# Tuning a minibinder against an FMN-binding domain

The target is an FMN-binding domain-containing protein from Actinomycetes, possibly just one domain of it: MTGDAVSTRYGDVQVQITVAGGKVTAATVTEVPWSDHKDQEINSRAVPILNDEAVSAQSSSIDMVSGATFTSEGYIQSLQSALDQAGL

The starting design is a 71-residue minibinder: NEIIRREASAMIIIIRELRRKTKDEEQKLEFRVAERNLLKLKRNAGAPGAEKKLRRLTDEFVYLVKDFYAQ

Backbone model:
């Protein structure tokens, strides 16, 4: 299930979840700000953290990653959209 | 648990000071998020994974401090 792409001031964030047996088994990003060195530095740290939190929480109610607040907000919104599409 | 709470508290003190000093609204937001996460860790210092969370939040803290002083 792929959530909506969510625009942030630094670019789009889009999350894809894998669902098996009514559970989120994995989360990954299909879009995240990546255009310059600072984006890459921020989001290479933030994305794995957010993916782990999404699976652990089984919901969009996850902690933001400080240093990546706008990415975290976009992630949460796209994750909620993906969960809605999956009927979770 | 005492070590986790103590380290989180030390970082919170520094975060509050830096948030007061910065004029950048985005940086203030980043410090506020960091403080919230550390306060939550203090409340849950005995929970499974608390040591891993401390390491992660410490890495985020170091990033924010470096960013503050790079301006």
């Amino acid at each position: 299930m792929t959530g909506d792409a969510v625009s942030t001031r630094y670019g789009d964030v889009q999350v894809q979840i894998t669902v098996a047996g009514g559970k989120v088994t994995a989360a990954t990003v299909t879009e995240v700000p990546w255009s310059d060195h600072k984006d890459q530095e921020i989001n290479s740290r933030a994305v794995p953290i957010l993916n782990d939190e999404a699976v652990s929480a089984q919901s969009s109610s996850i902690d933001m990653v400080s240093g990546a607040t706008f990415t975290s907000e976009g992630y949460i919104q796209s994750l909620q959209s993906a969960l809605d599409q999956a009927g979770l | 648990n005492e070590i986790i709470r103590r380290e989180a508290s030390a970082m919170i003190i520094i975060i509050r000071e830096l948030r007061r000093k910065t004029k950048d609204e985005e940086q203030k937001l980043e410090f506020r998020v960091a403080e919230r996460n550390l306060l939550k860790l203090k409340r849950n210092a005995g929970a499974p994974g608390a040591e891993k969370k401390l390491r992660r939040l410490t890495d985020e803290f170091v990033y924010l401090v470096k960013d503050f002083y790079a301006q």

The target site combines loop residues (Arg9, Tyr10 and the stretch from Asp63 to Ala68) with helical ones (Lys38, Glu41, Ile42, Arg45, Ile49, Asp52, Glu53, Thr69, Phe70 and Glu73). The binder meets it with its second and third helices.

All structures and binding outcomes here are computed, not measured. Every substitution is in the binder, and each mutant is built on and compared with the working design, the best one so far.

## Leucine 29 to proline, asparagine 37 to histidine

How does this pair in the second helix fare?

Result: Predicted binding is reduced. Leu29 lay against target Thr69 and Asn37 hydrogen-bonded to the backbone of target Met64, but the mutant cannot be placed reliably. Proline tends to break helices, making it a suspect, though histidine may share the blame.

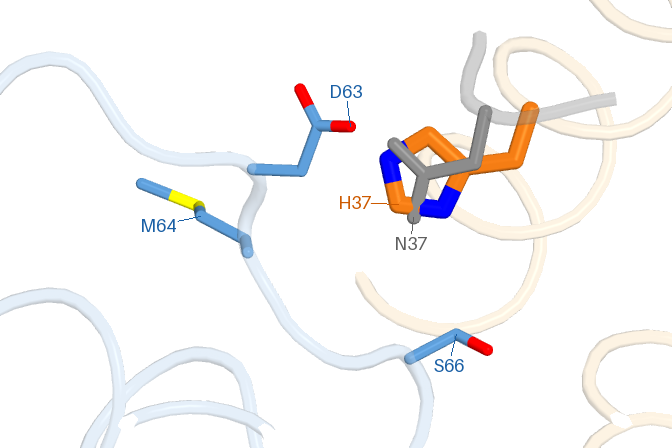
Asparagine 37 to histidine near target Asp63, Met64 and Ser66, with the old side chain gray, the new one orange and target residues blue. Each close-up shows one of several predicted models, with close polar atoms joined by dashes; the text goes by what most predictions agree on, which may be fewer bonds.

## Alanine 34 to leucine

What does a larger side chain do here?

Result: The substitution is predicted to be tolerated. Leucine packs against target Ser66, which alanine only grazed, while binder Leu64 loses its hold on that serine. This looks like an even trade, and alanine stays.

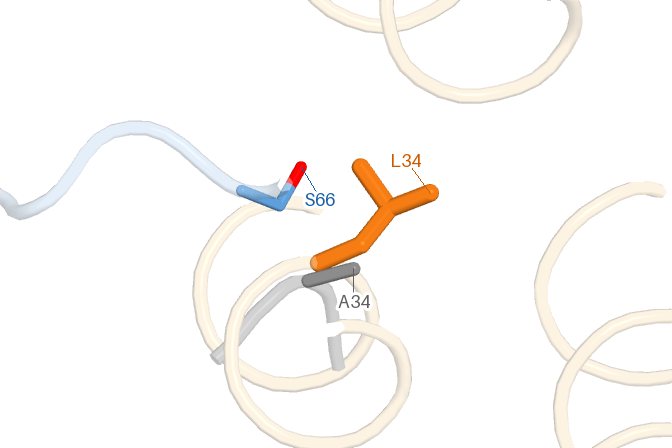
Alanine 34 to leucine beside target Ser66.

## Glutamate 60 to serine, tyrosine 63 to phenylalanine

What follows from trimming both third-helix residues?

Result: Predicted affinity rises, and this becomes the working design. Glu60 touched target Val65 and hydrogen-bonded to Ser66; serine bonds to target Arg45 instead. Phe63 keeps tyrosine's contact with target Gly67 but shifts from Arg45 to Glu41 and Ile42, where a nonpolar ring may fit better. Binder Arg56 also moves from target Glu53 to Asp52. Neither substitution can be credited alone.

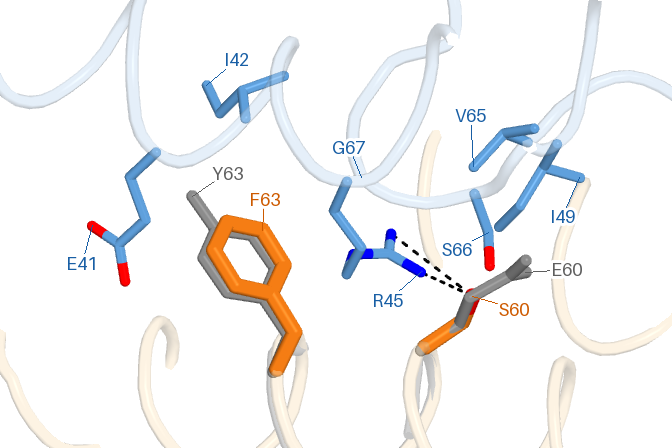
Glutamate 60 to serine and tyrosine 63 to phenylalanine among target Glu41, Ile42, Arg45, Ile49, Val65, Ser66 and Gly67.

## Aspartate 67 to isoleucine

Does the charge at this third-helix position matter?

Result: Predicted binding is unchanged. In the working design, Asp67 only brushes target Lys38, and isoleucine finds no lasting partner. There seems little to lose at this edge, and aspartate is retained.

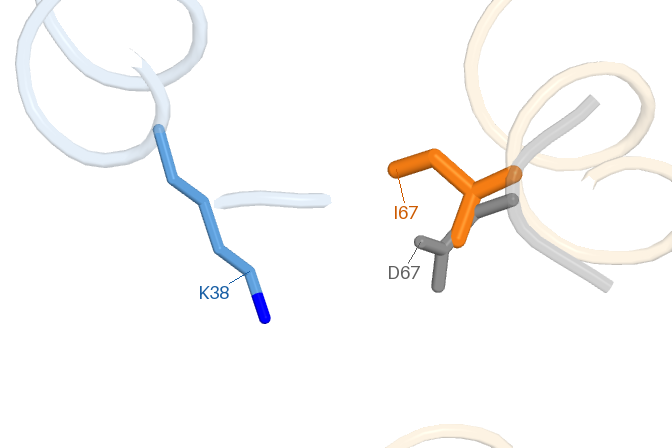
Aspartate 67 to isoleucine near target Lys38.

## Glutamate 26 to glutamine

How does the neutral counterpart compare in the second helix?

Result: It underperforms in silico and is set aside. Glu26 formed a salt bridge with target Arg9, hydrogen-bonded to Tyr10 and packed against Tyr10 and Phe70. Glutamine keeps only Phe70, apparently giving up the polar contacts with nothing in return.

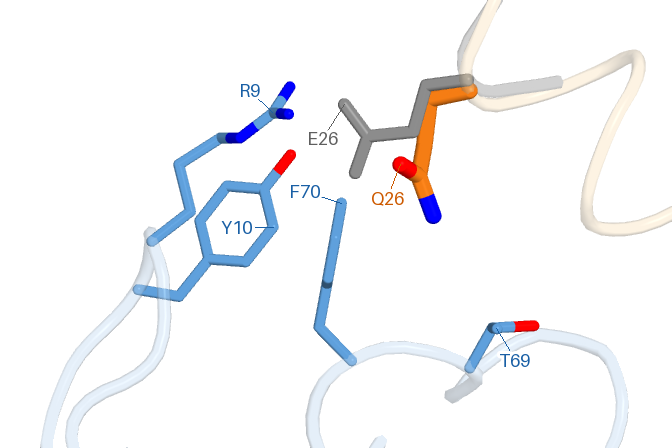
Glutamate 26 to glutamine with target Arg9, Tyr10, Thr69 and Phe70.

## Glutamate 26 to leucine, glutamate 30 to leucine, aspartate 59 to serine

What happens when three acids go at once?

Result: Predicted affinity falls sharply, and no dependable binding mode emerges. Besides Glu26's contacts, the mutant removes Glu30, which hydrogen-bonded to the backbone of target Gly67, Ala68 and Thr69 and to the threonine's side chain. Leucine cannot do that, a plausible but unisolated cause. Asp59 scarcely reached target Arg45.

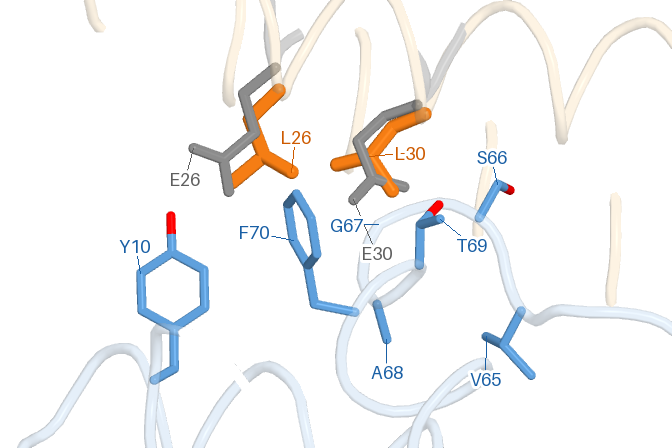
Glutamates 26 and 30 to leucine, laid onto the earlier design's pose, with target Tyr10, Val65, Ser66, Gly67, Ala68, Thr69 and Phe70.

## Arginine 56 to glutamate

What does a charge reversal do in the third helix?

Result: Predicted binding holds level, so arginine stays. Glutamate still rests on target Ile49, but loses arginine's salt bridge to target Asp52 and sits near the like-charged Glu53. Binder Lys53 gains a salt bridge to that Glu53, perhaps offsetting the cost.

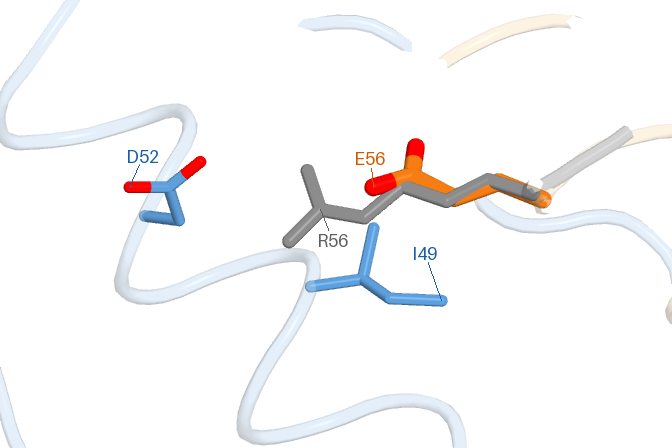
Arginine 56 to glutamate beside target Ile49 and Asp52.

## Arginine 56 to tyrosine

And an aromatic ring at the same position?

Result: The mutant is superior by the score and becomes the working design. Tyrosine also gives up the bridge to target Asp52, and binder Lys53 again pairs with target Glu53. The advantage over glutamate may come from covering nonpolar target Ile49 without bringing negative charge to an acidic patch.

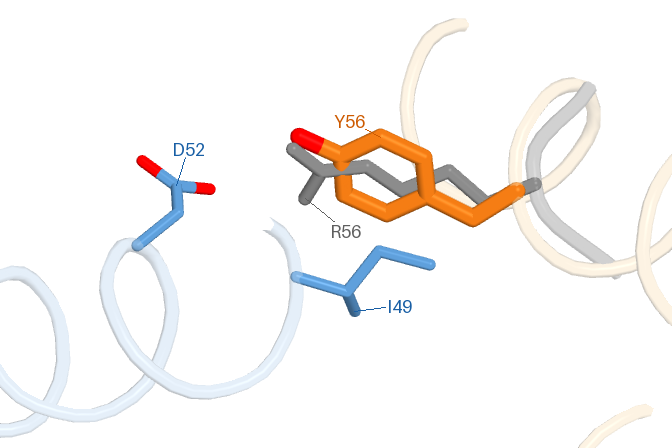
Arginine 56 to tyrosine beside target Ile49 and Asp52.

## Glutamate 26 to methionine, lysine 52 to asparagine

How does removing a charge from each interface helix play out?

Result: The pair is predicted to be severely damaging, leaving the binder's placement uncertain. Methionine cannot reproduce Glu26's polar bonds to target Arg9 and Tyr10, nor can asparagine replace Lys52's salt bridge to target Asp52. Either loss could contribute.

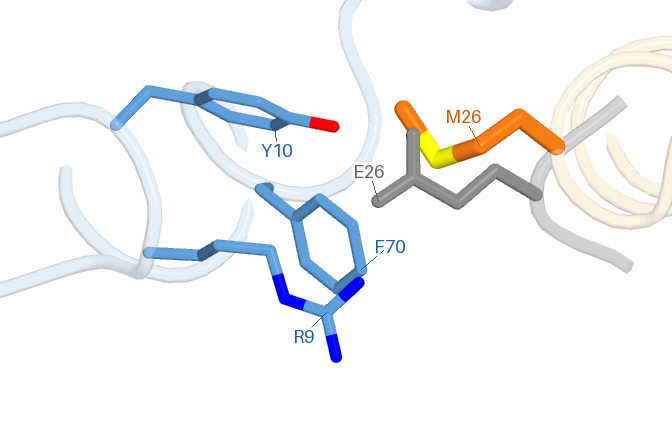
Glutamate 26 to methionine near target Arg9, Tyr10 and Phe70.

## Alanine 34 to leucine, revisited

What does this substitution do in the current working design?

Result: Predicted binding is greatly reduced, with no trustworthy model of the complex. Alanine still only skims target Ser66, so its contacts don't explain the difference. The binder has since changed at positions 56, 60 and 63, and may now leave less room for leucine.

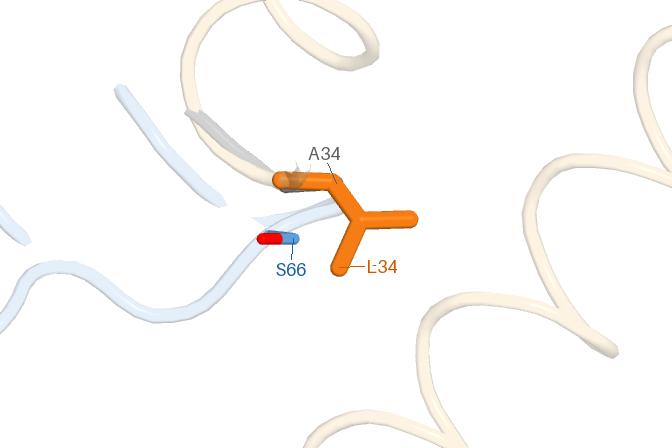
Alanine 34 to leucine next to target Ser66.

## Asparagine 37 to alanine, leucine 64 to methionine

How do a shorter and a longer side chain fare together?

Result: The mutant is far inferior by the score and has no convincing docked position. Alanine cannot make Asn37's hydrogen bond to the backbone of target Met64, and methionine replaces a leucine that rested on target Ser66. Both mutants lacking Asn37 do worse, suggesting it matters, though each carries another substitution.

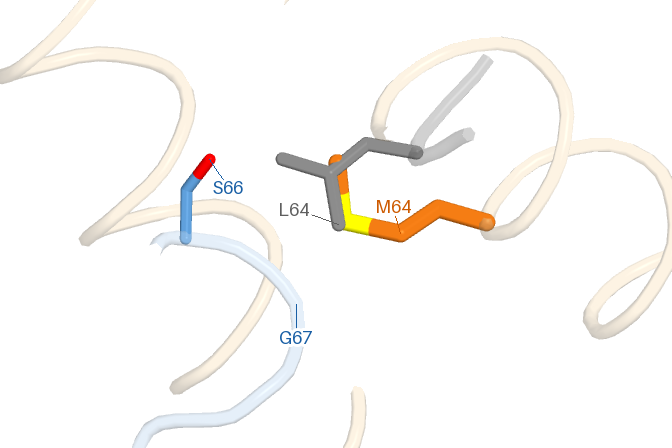
Leucine 64 to methionine near target Ser66 and Gly67.

## Lysine 40 to isoleucine, lysine 53 to histidine

What is the effect of exchanging these lysines?

Result: Predicted affinity drops steeply, and the binder's position becomes unclear. Both lysines formed salt bridges with target Asp63, and Lys53 also reached target Glu53. Isoleucine is nonpolar and histidine mostly neutral, so these acids probably lose their partners.

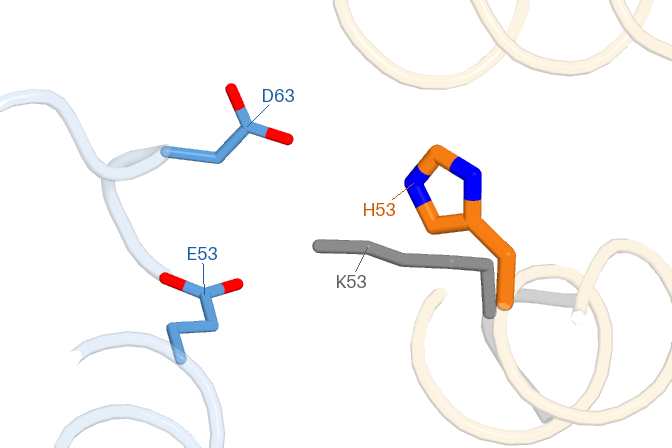
Lysine 53 to histidine with target Glu53 and Asp63.

## Glutamate 26 to arginine, valine 33 to leucine, tyrosine 56 to phenylalanine

Where does this trio leave the design?

Result: It underperforms badly in silico, yielding no credible complex. Arginine puts positive charge where Glu26 paired with target Arg9, inviting repulsion. Leucine adds bulk where Val33 fitted against target Met64 and Ser66, and phenylalanine removes the hydroxyl from the ring on target Ile49. Their separate effects are unknown.

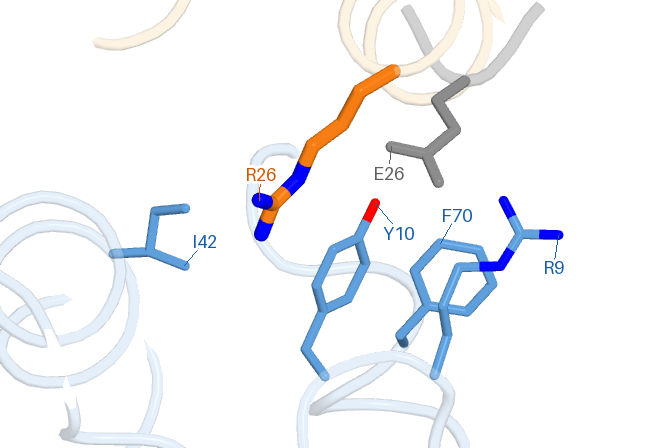
Glutamate 26 to arginine with target Arg9, Tyr10, Ile42 and Phe70.

## Glutamate 26 to isoleucine, leucine 64 to valine

What do two beta-branched side chains bring?

Result: Predicted binding is improved, and both are carried forward. Val64 maintains the packing on target Ser66, and binder Asp59 gains a hydrogen bond to target Arg45 through backbone atoms. Ile26 keeps only target Phe70, just as glutamine did, so Glu26's polar contacts are dispensable in this combination. Isoleucine may suit the aromatic ring better, but valine could equally supply the gain.

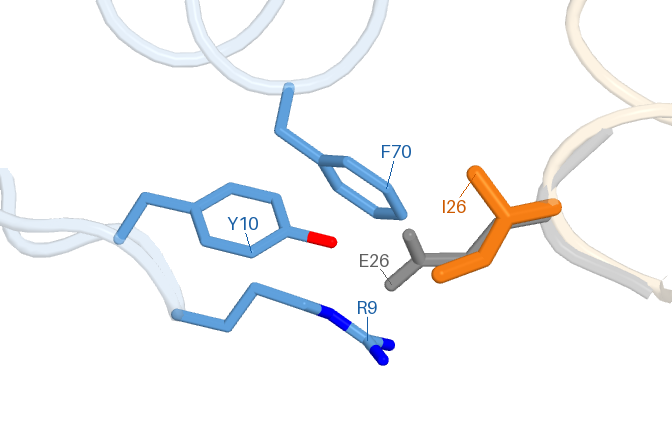
Glutamate 26 to isoleucine with target Arg9, Tyr10 and Phe70.

## Leucine 29 to arginine

How does a long, charged side chain behave in this second-helix position?

Result: The substitution is predicted to be advantageous and joins the working design. Leucine merely lay against target Thr69. Arginine hydrogen-bonds to that residue's backbone and side chain, packs against Phe70 and forms a salt bridge with Glu73, a reach that likely explains the gain. Binder Val33 picks up target Thr69, while Asp59's new bond disappears.

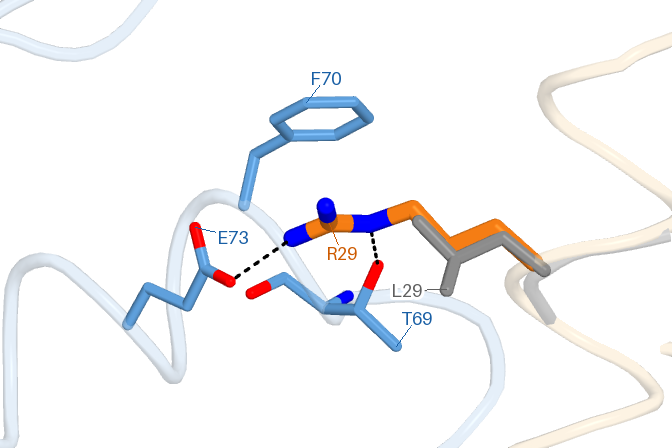
Leucine 29 to arginine with target Thr69, Phe70 and Glu73.

## Arginine 36 to valine, serine 60 to alanine

What comes of making both positions nonpolar?

Result: Predicted affinity falls a long way. Arg36 had only marginal contact with target Met64, and valine makes none that persists. Alanine loses Ser60's hydrogen bond to target Arg45, just grazing it and Ser66. That bond is the clearest loss, although valine might also weaken its helix.

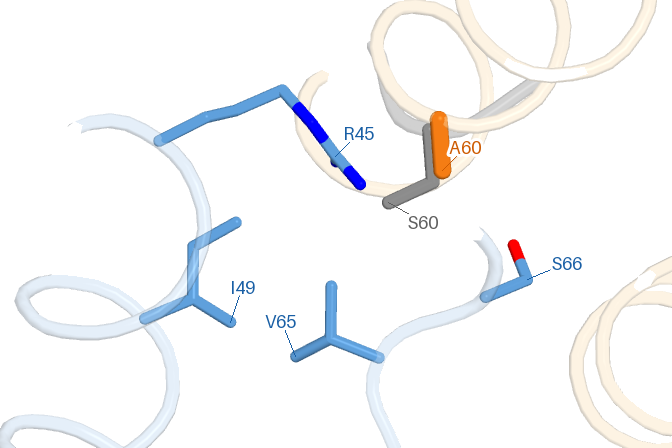
Serine 60 to alanine among target Arg45, Ile49, Val65 and Ser66.

## Glutamate 2 to methionine, isoleucine 3 to methionine, phenylalanine 68 to tyrosine

What do substitutions near the chain's ends do?

Result: The mutant outperforms the working design in silico and replaces it. None of these positions, in the first and third helices, touches the target consistently before or after, so the contacts don't explain the gain.

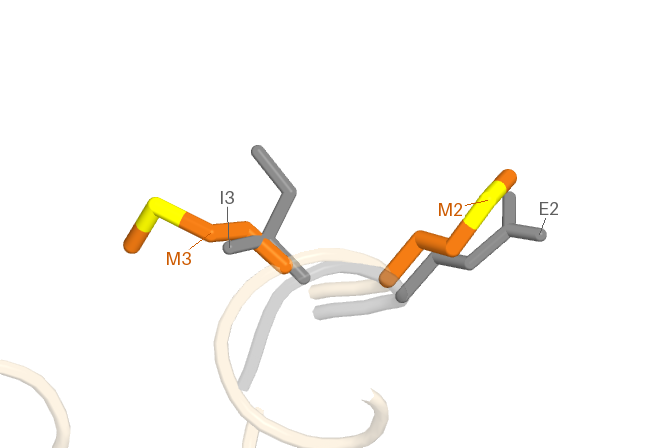
Glutamate 2 and isoleucine 3 to methionine, with no target residue close enough to be drawn.

## Lysine 52 to glutamate

How does this third-helix position respond to the opposite charge?

Result: The reversal is predicted to be highly damaging. Lys52's salt bridge to target Asp52 vanishes, and glutamate finds no stable contact. Binder Lys53 also loses target Glu53 and Asp63, and Tyr56 loses a hydrogen bond it had by now formed with Asp52. Binder Arg29 gains packing on target Thr69, but repulsion seems to loosen the acidic patch's hold.

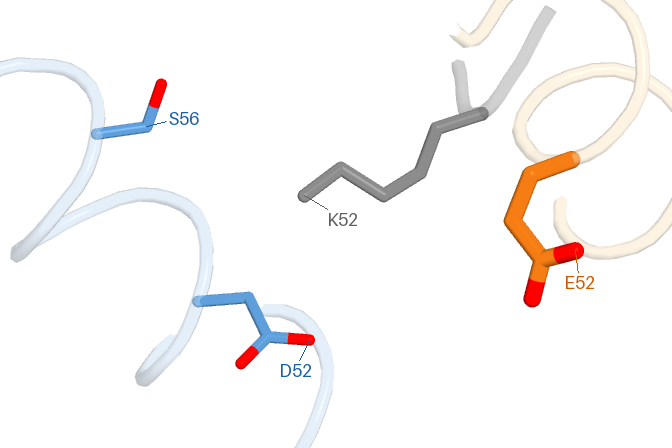
Lysine 52 to glutamate near target Asp52 and Ser56.

## The final design

The best design carries Met2, Met3, Ile26, Arg29, Tyr56, Ser60, Phe63, Val64 and Tyr68. Its predicted binding is far better than the starting design's, and its interface is modelled with confidence.

Its sequence is: NMMIRREASAMIIIIRELRRKTKDEIQKREFRVAERNLLKLKRNAGAPGAEKKLRYLTDSFVFVVKDYYAQ

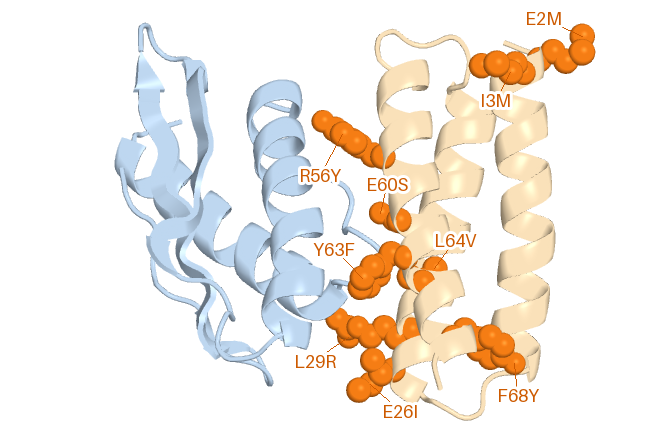
The final complex, with the target pale blue, the binder pale orange and side chains that differ from the start as orange spheres.

## What this target wants from a binder

The predictions favor positive charge facing the target's acids: binder Lys52 at Asp52, Lys53 at Glu53 and Asp63, Lys40 at Asp63, and Arg29 at Glu73. Positions 29 and 52 have support from single substitutions.

They also favor precise hydrogen bonding, with binder Glu30 on the target backbone from Gly67 to Thr69, Asn37 on the backbone of Met64, and Ser60 at Arg45. That evidence comes from combined substitutions.

For packing, the models prefer aromatic rings on the third helix, with Tyr56 over target Ile49 and Phe63 against target Ile42. Compact nonpolar residues fill out the interface: binder Ile26 on target Phe70, and Val33 and Val64 around target Ser66.

The predictions argue against an acid at binder position 52, glutamine at 26, and leucine at 34 once the third helix is remodelled. With less certainty, they discourage proline in the second helix, arginine at 26, and stripping away the interface lysines or hydrogen-bonding side chains at 30, 37 and 60.